# Mutating a helical minibinder against a Mucorales REX1-B domain protein

The target was a DNA repair REX1-B-domain-containing protein from Mucorales, possibly a single domain of it, and the binder was a 92-residue minibinder. All structures and binding effects described here were computed, not measured.

Target sequence: MSNPVLKKLQQLQRAQETRIALYQEFEEAYQDYLKEKCPEEQYSSICKIVTEGFQEVSWEIQAIESDFRDTDRADLAQLVRRLQLAEKEKLNDASTVRIQIYTIESKKGDMDYDATVEEAKQKLQHTMAEIQEAWDDIRQEMAEQAYEE

Starting binder: GTEVLEIIIEALEELEEEEDDEEDKEVIRFSKELARMAIEVIEALEEIDEDDENVKIARKLLRISTWYHLLILAQEKGGEEGIEIVEDELDK

Predicted starting complex, target first:
């Protein structure tokens, strides 16, 4: 018999891999746009595709969370919610880092901005560690489910 | 100008007051913050020569910030409402 919990966790993993790939494309487009290697129309087109992909992935992950809650696995639903909150915070932290860096480089920035950028980078790194911890817990659950007949 | 954006903000404030769900209120608040950012950038552009390098910098900041906020909204809600409004304004 297939393990429905394991299958949902594998689905979650594939969704996360898609989100990571989409985010890499988003960041590459940002770098190209910043360096004037990419016109505004192309940047906007790529960002729209990535944003639409994020909508689809987020909807899928929300459905996985809801299914765990509906099948009396609230512990796994909470783990998925913890991941989603950390991923949201990561996007906020990343936007802060990118906006601050571009502002400073564009205006030949004040040395005070360097300390502010470093603080934002450290917050982003902390949030990324929280995401990794959530995935470590998810992978542990997947391993446990794989040992079940 | 900024009059279209100010009208959108007023409509979103009214929608927020009528909304009872805190998650939906949060989405409305993100949309208002995005519109307010756009207004701040446009007002800064009006203080700067439109052909100046600072205008180019401000435009890029607006687009970068807008797309990050749209990405956050897409992940949070999974809906198209706020994203569609801002995409329409950016295309103009």

The starting design laid its third helix against the target's helices. Binder Ile64, Trp67, Tyr68 and Leu71 met a largely hydrophobic surface that included target Tyr23, Phe26, Tyr30, Phe54 and Leu91. Salt bridges flanked it, joining binder Lys60, Arg63 and Glu76 to target Glu36, Glu40 and Lys88, respectively.

## Mutant 1

Changing tyrosine 68 to lysine and glutamate 80 to threonine weakened predicted binding. Binder Tyr68 had rested against target Phe26, Ala94, Ser95 and Arg98 and hydrogen-bonded to Glu27, while binder Glu80, in a loop, only grazed target Gln55. The mutant could not be placed reliably. Putting a charge in place of a well-packed ring was the likelier cause, though neither mutation was tested alone. The starting design was retained.

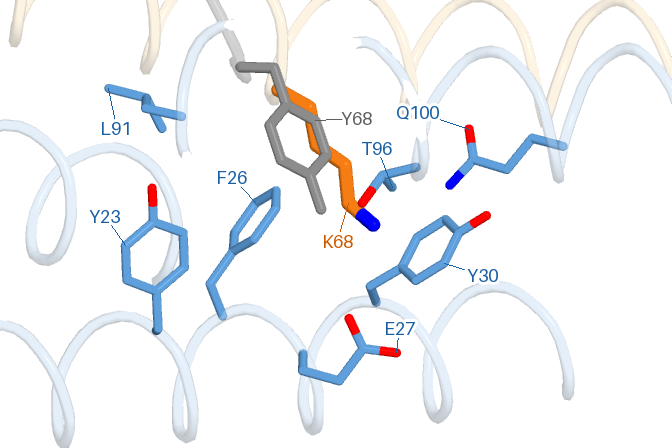
Tyrosine 68 to lysine near target Tyr23, Phe26, Glu27 and Tyr30, with the old side chain gray, the new one orange and target residues blue. Throughout, dashed lines are the polar contacts of just the one model drawn; the discussion ignores those that don't recur across predictions.

## Mutant 2

Predicted binding was weaker with alanine 74 changed to leucine, and the mutation was dropped. Binder Ala74, in helix 3, had sat against target Thr51. No dependable complex emerged with leucine, perhaps because the helices approached too closely there to admit a branched side chain.

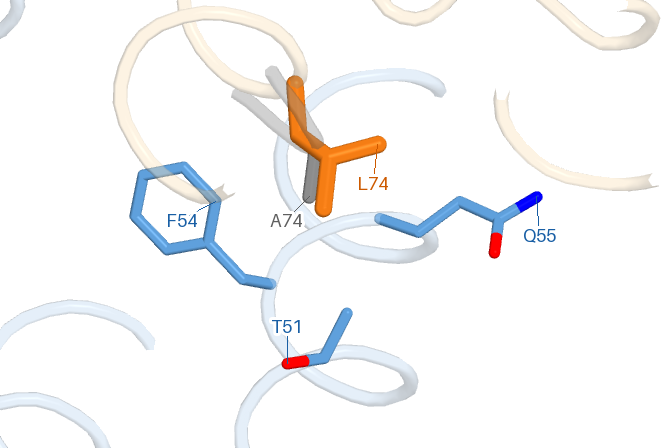
Alanine 74 to leucine beside target Thr51, Phe54 and Gln55.

## Mutant 3

Glycine 78 to proline strengthened predicted binding and gave a new best design so far. In the loop after binder helix 3, glycine had only brushed target Gln55 and Trp59. Proline nestled against these and against Ser58 and Gln62, and its backbone hydrogen-bonded to Gln55. Its ring may have added contact surface and steadied the loop in this design. Elsewhere, binder Asp88 gained a salt bridge to target Lys48, while binder Glu76 lost its bridge to target Lys88.

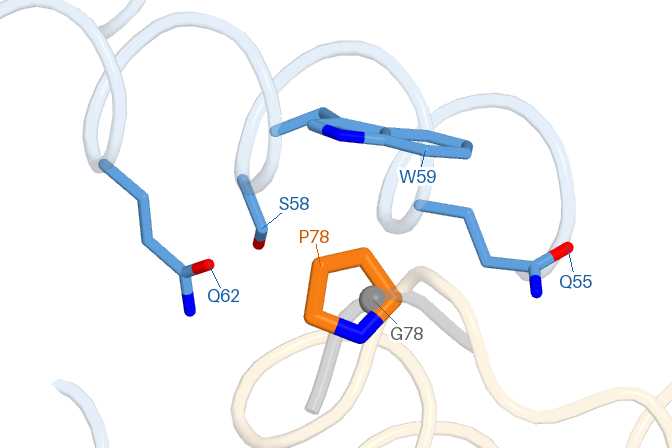
Glycine 78 to proline with target Gln55, Ser58, Trp59 and Gln62.

## Mutant 4

With leucine 71 changed to phenylalanine and isoleucine 83 to valine, predicted binding was much weaker, so neither was kept. Binder Leu71 had been enclosed by target Tyr23, Phe26, Val50, Phe54 and Leu91, whereas Ile83, in binder helix 4, lightly met target Thr51 and Gln55. The mutant's placement was uncertain. A rigid ring may have overfilled the leucine pocket, but the valine could also have contributed.

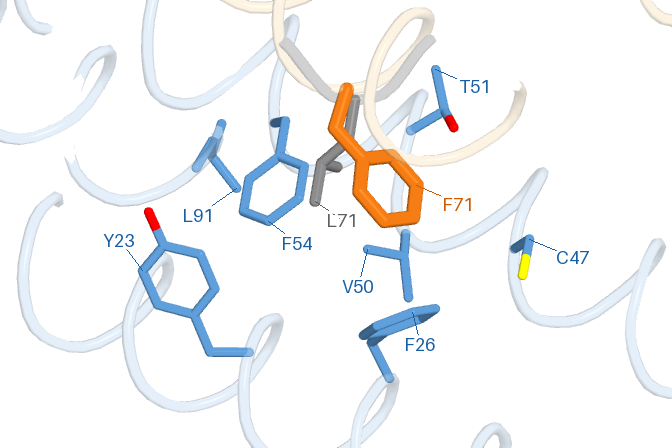
Leucine 71 to phenylalanine among target Tyr23, Phe26, Val50, Phe54 and Leu91.

## Mutant 5

Mutating glutamate 76 to glycine made predicted binding much weaker. Binder Glu76, at the end of helix 3, had still leaned on target Lys88, even without a salt bridge. The glycine version had no trustworthy binding arrangement and was discarded. Glycine removed the side chain and generally loosens helices, and either effect could have mattered.

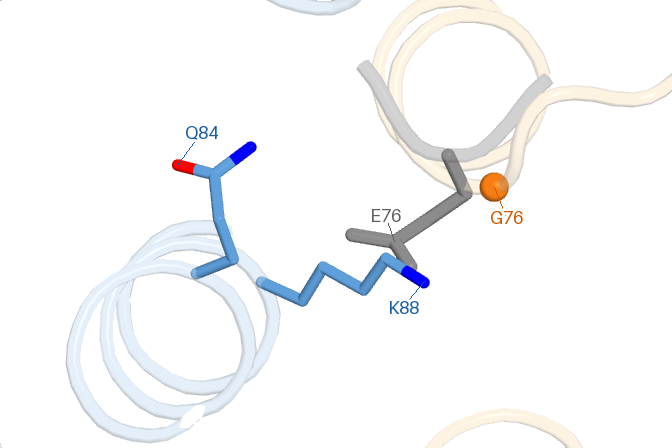
Glutamate 76 to glycine near target Gln84 and Lys88.

## Mutant 6

Alanine 74 to arginine, together with glycine 79 to arginine, greatly weakened predicted binding, and both were dropped. Binder Ala74 had fitted against target Thr51 and Gln55, and loop residue Gly79 had skimmed target Trp59. New contacts could not be assigned reliably. As with leucine, crowding at position 74 was plausible, although losing the flexible glycine may also have hurt.

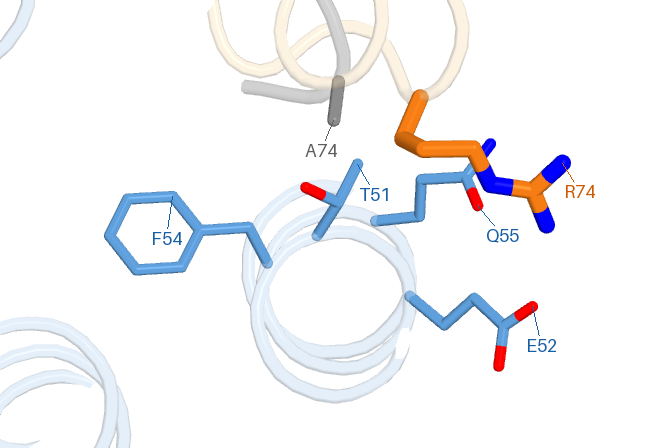
Alanine 74 to arginine, laid onto the earlier design's pose, near target Thr51, Glu52, Phe54 and Gln55.

## Mutant 7

Predicted binding was much weaker after mutating proline 78 to leucine and aspartate 91 to valine. Binder Pro78 had covered the target patch around Gln55 and Trp59, and Asp91, in binder helix 4, had formed a salt bridge with target Lys48. The mutant found no convincing position on the target. Leucine may have disturbed the loop, and valine could not pair with lysine, but their effects were not separated. Neither was retained.

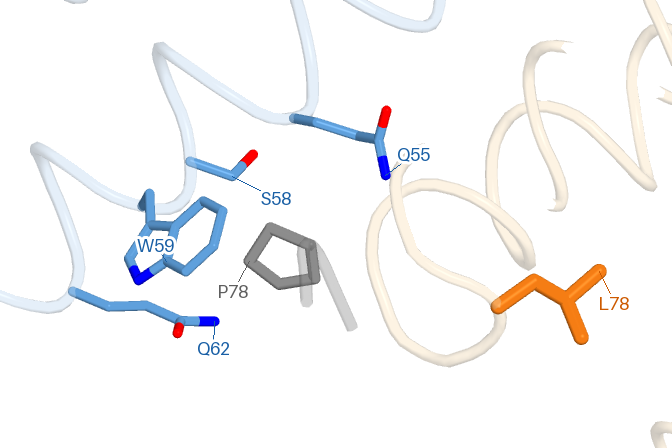
Proline 78 to leucine, laid onto the earlier design's pose, with target Gln55, Ser58, Trp59 and Gln62.

## Mutant 8

Changing leucine 61 to valine and tryptophan 67 to glutamine made predicted binding much stronger, and both helix 3 mutations were carried forward. Binder Leu61 had touched target Ile99 and Tyr102, and valine kept only Tyr102. Binder Trp67 had spread across target Phe26, Tyr43, Ser44, Cys47 and Lys48. Glutamine kept Phe26 and Cys47 and added a hydrogen bond to target Thr51.

On helix 2, binder Glu23 now reached target Leu85, and binder Val27 reached target Lys88 and Glu89, while some contacts near the start of helix 3 were lost. The smaller side chains may have let the binder settle differently, though neither could be credited alone.

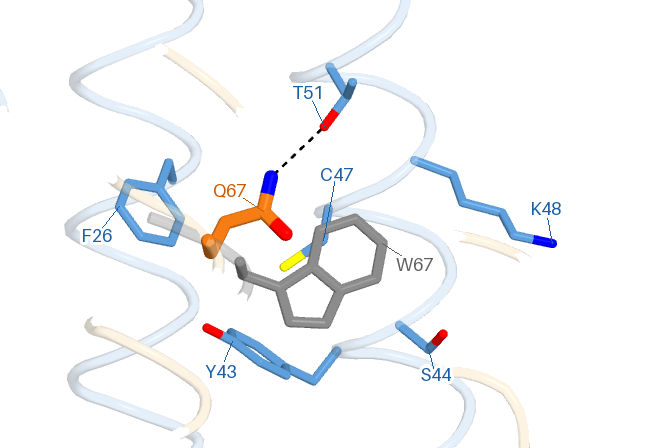
Tryptophan 67 to glutamine with target Phe26, Tyr43, Ser44, Cys47, Lys48 and Thr51.

## Mutant 9

Isoleucine 48 to arginine gave stronger predicted binding and joined the best design so far. This binder loop position had made no lasting target contact, and arginine only grazed target Lys108. That did not explain the gain, although a charged side chain may have suited a solvent-facing loop better.

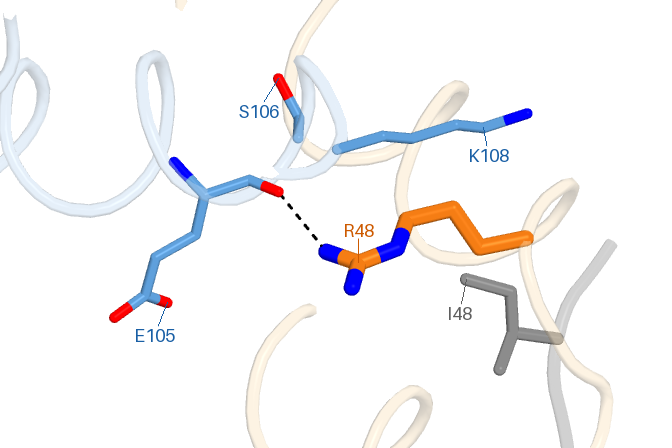
Isoleucine 48 to arginine, with the old binder laid onto the new pose, near target Glu105, Ser106 and Lys108.

## Mutant 10

Replacing serine 31 with aspartate left predicted binding much weaker, and serine stayed. In binder helix 2, Ser31 had lightly touched target Asn92. Aspartate hydrogen-bonded to that residue, and binder Ile72 also gained contact with it. However, binder Val27 lost its backbone hydrogen bond to Asn92, binder Asp24 its salt bridge to target Lys88, and binder Glu23 its contact with target Leu85. The larger, charged side chain apparently bought its hydrogen bond by displacing helix 2.

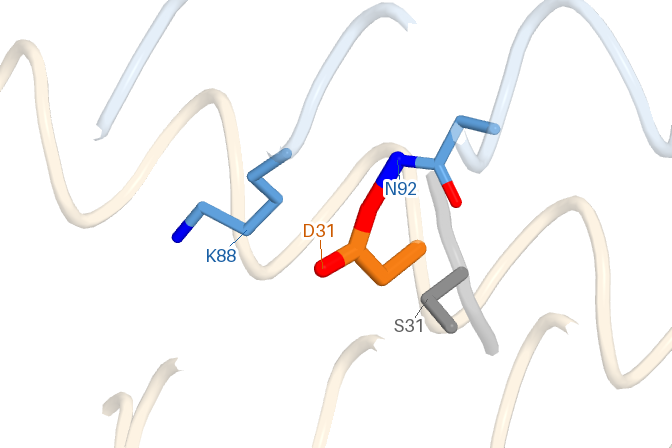
Serine 31 to aspartate beside target Lys88 and Asn92.

## Mutant 11

Predicted binding weakened when arginine 63 was changed to glutamine, so arginine was retained. From helix 3, binder Arg63 had lain along target Tyr33 and Tyr43 and formed a salt bridge with Glu40. The shorter, neutral glutamine held no persistent contact, suggesting that reach and charge mattered here. Binder His69 gained a hydrogen bond to target Ser95, while binder Ile57 lost contact with target Tyr102.

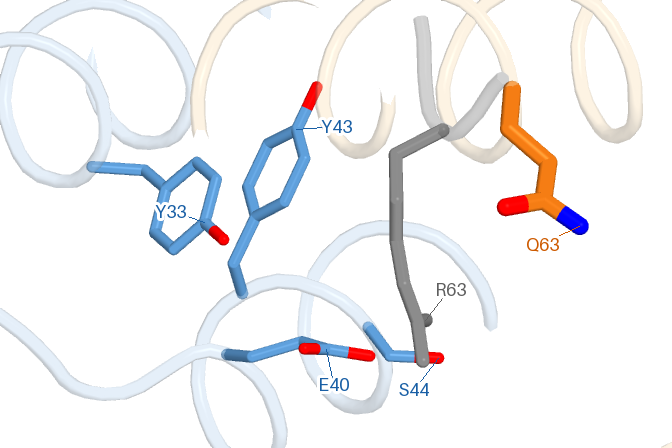
Arginine 63 to glutamine with target Tyr33, Glu40, Tyr43 and Ser44.

## Mutant 12

Alanine 11 to isoleucine produced stronger predicted binding and was carried forward. Neither side chain, in binder helix 1, made sustained contact with the target, but binder Gln67 gained a hydrogen bond to the backbone of target Cys47. The effect was presumably indirect, perhaps through tighter packing within the binder.

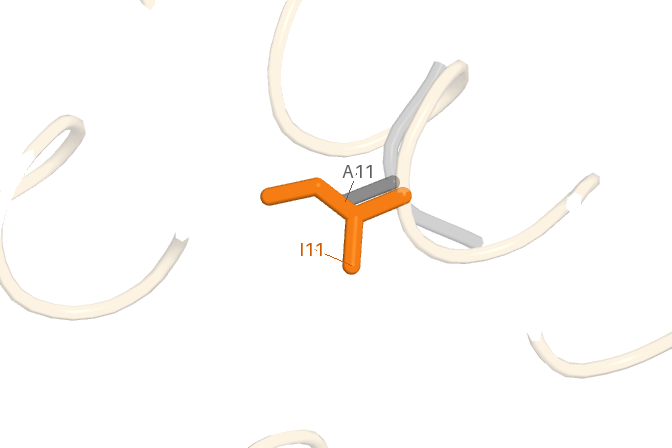
Alanine 11 to isoleucine, with no target residue close enough to be drawn.

## Mutant 13

Reverting proline 78 to glycine left predicted binding about the same, and the best design so far kept proline. Glycine gave up the contacts with target Gln55, Ser58, Trp59 and Gln62. Binder Gln67 also lost its bond to the target Cys47 backbone, and binder Lys60 replaced Val41 against target Tyr102, while binder Ile83 gained target Thr51. Proline's earlier advantage seemed to depend on the surrounding design.

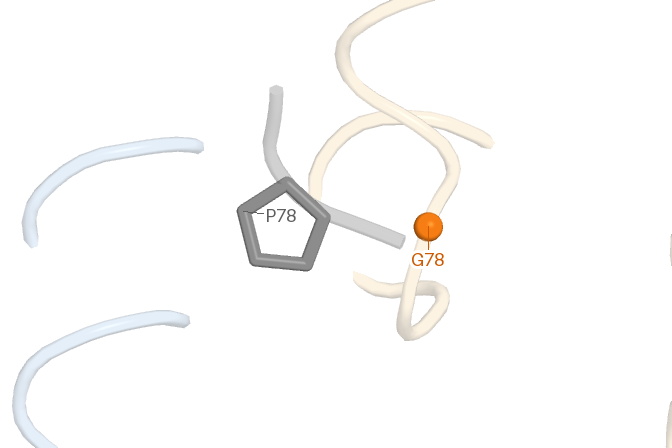
Proline 78 to glycine, with the old binder laid onto the new pose and no target residue close enough to be drawn.

## Mutant 14

Aspartate 24 to asparagine made little difference to predicted binding and was not adopted. Binder Asp24, in helix 2, had formed salt bridges with target Arg81 and Lys88 and touched Leu85. Asparagine kept Leu85 and hydrogen-bonded to Lys88, so a neutral polar group of similar shape appeared sufficient.

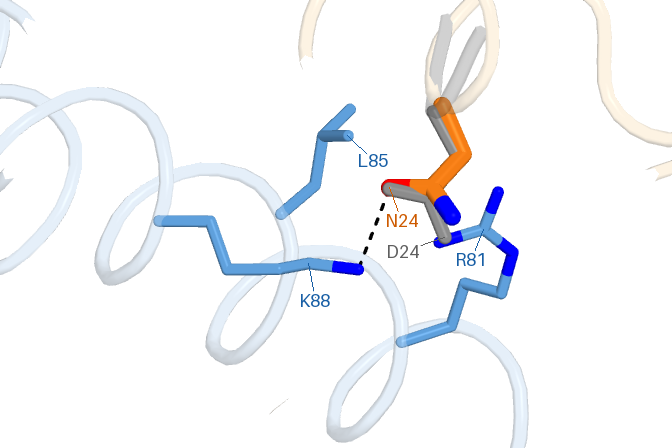
Aspartate 24 to asparagine with target Arg81, Leu85 and Lys88.

## Mutant 15

With leucine 34 changed to glutamine and glutamate 87 to phenylalanine, predicted binding was essentially unchanged, and neither was kept. In binder helix 2, Leu34 had touched target Asn92 and Thr96, whereas glutamine touched only Thr96 and hydrogen-bonded to it. In binder helix 4, Phe87 preserved glutamate's contact with target Lys48 and added Thr51. Binder Arg63 gained a hydrogen bond to target Ser44, but binder Asp91 lost its salt bridge to target Lys48. Gains and losses may have cancelled.

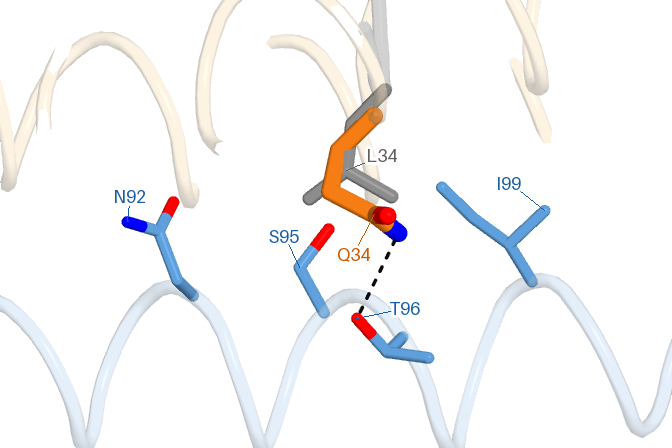
Leucine 34 to glutamine near target Asn92, Ser95, Thr96 and Ile99.

## The final design and what the target favors

The best design overall was mutant 12, which combined alanine 11 to isoleucine, isoleucine 48 to arginine, leucine 61 to valine, tryptophan 67 to glutamine and glycine 78 to proline. Its predicted binding was much stronger than the starting design's, and its interface was modelled with confidence.

Final binder: GTEVLEIIIEILEELEEEEDDEEDKEVIRFSKELARMAIEVIEALEERDEDDENVKIARKVLRISTQYHLLILAQEKPGEEGIEIVEDELDK

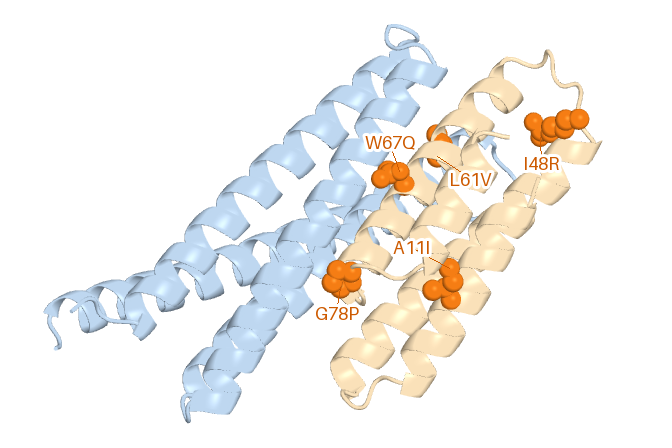
The final complex, with the target pale blue, the binder pale orange and side chains that differ from the start as orange spheres.

The predictions favored a hydrophobic center on binder helix 3, with Ile64, Tyr68 and Leu71 covering the target surface around Phe26 and Leu91. Beside it, they favored smaller side chains at binder positions 61 and 67, tested only together, with Gln67 hydrogen-bonding to target Thr51 and Cys47. Binder position 63 preferred arginine opposite target Glu40, and position 76 preferred glutamate to glycine beside target Lys88.

Binder helix 2 supplied a second contact strip, where position 24 accepted aspartate or asparagine and position 31 preferred a small, neutral serine. Loop position 78 ultimately accepted proline or glycine, and Ile11 and Arg48 helped with little or no direct contact.

The predictions argued against bulk at binder position 74 and aspartate at 31. Less certainly, because they came in pairs with other mutations, they disfavored lysine at 68, phenylalanine at 71 and leucine at 78.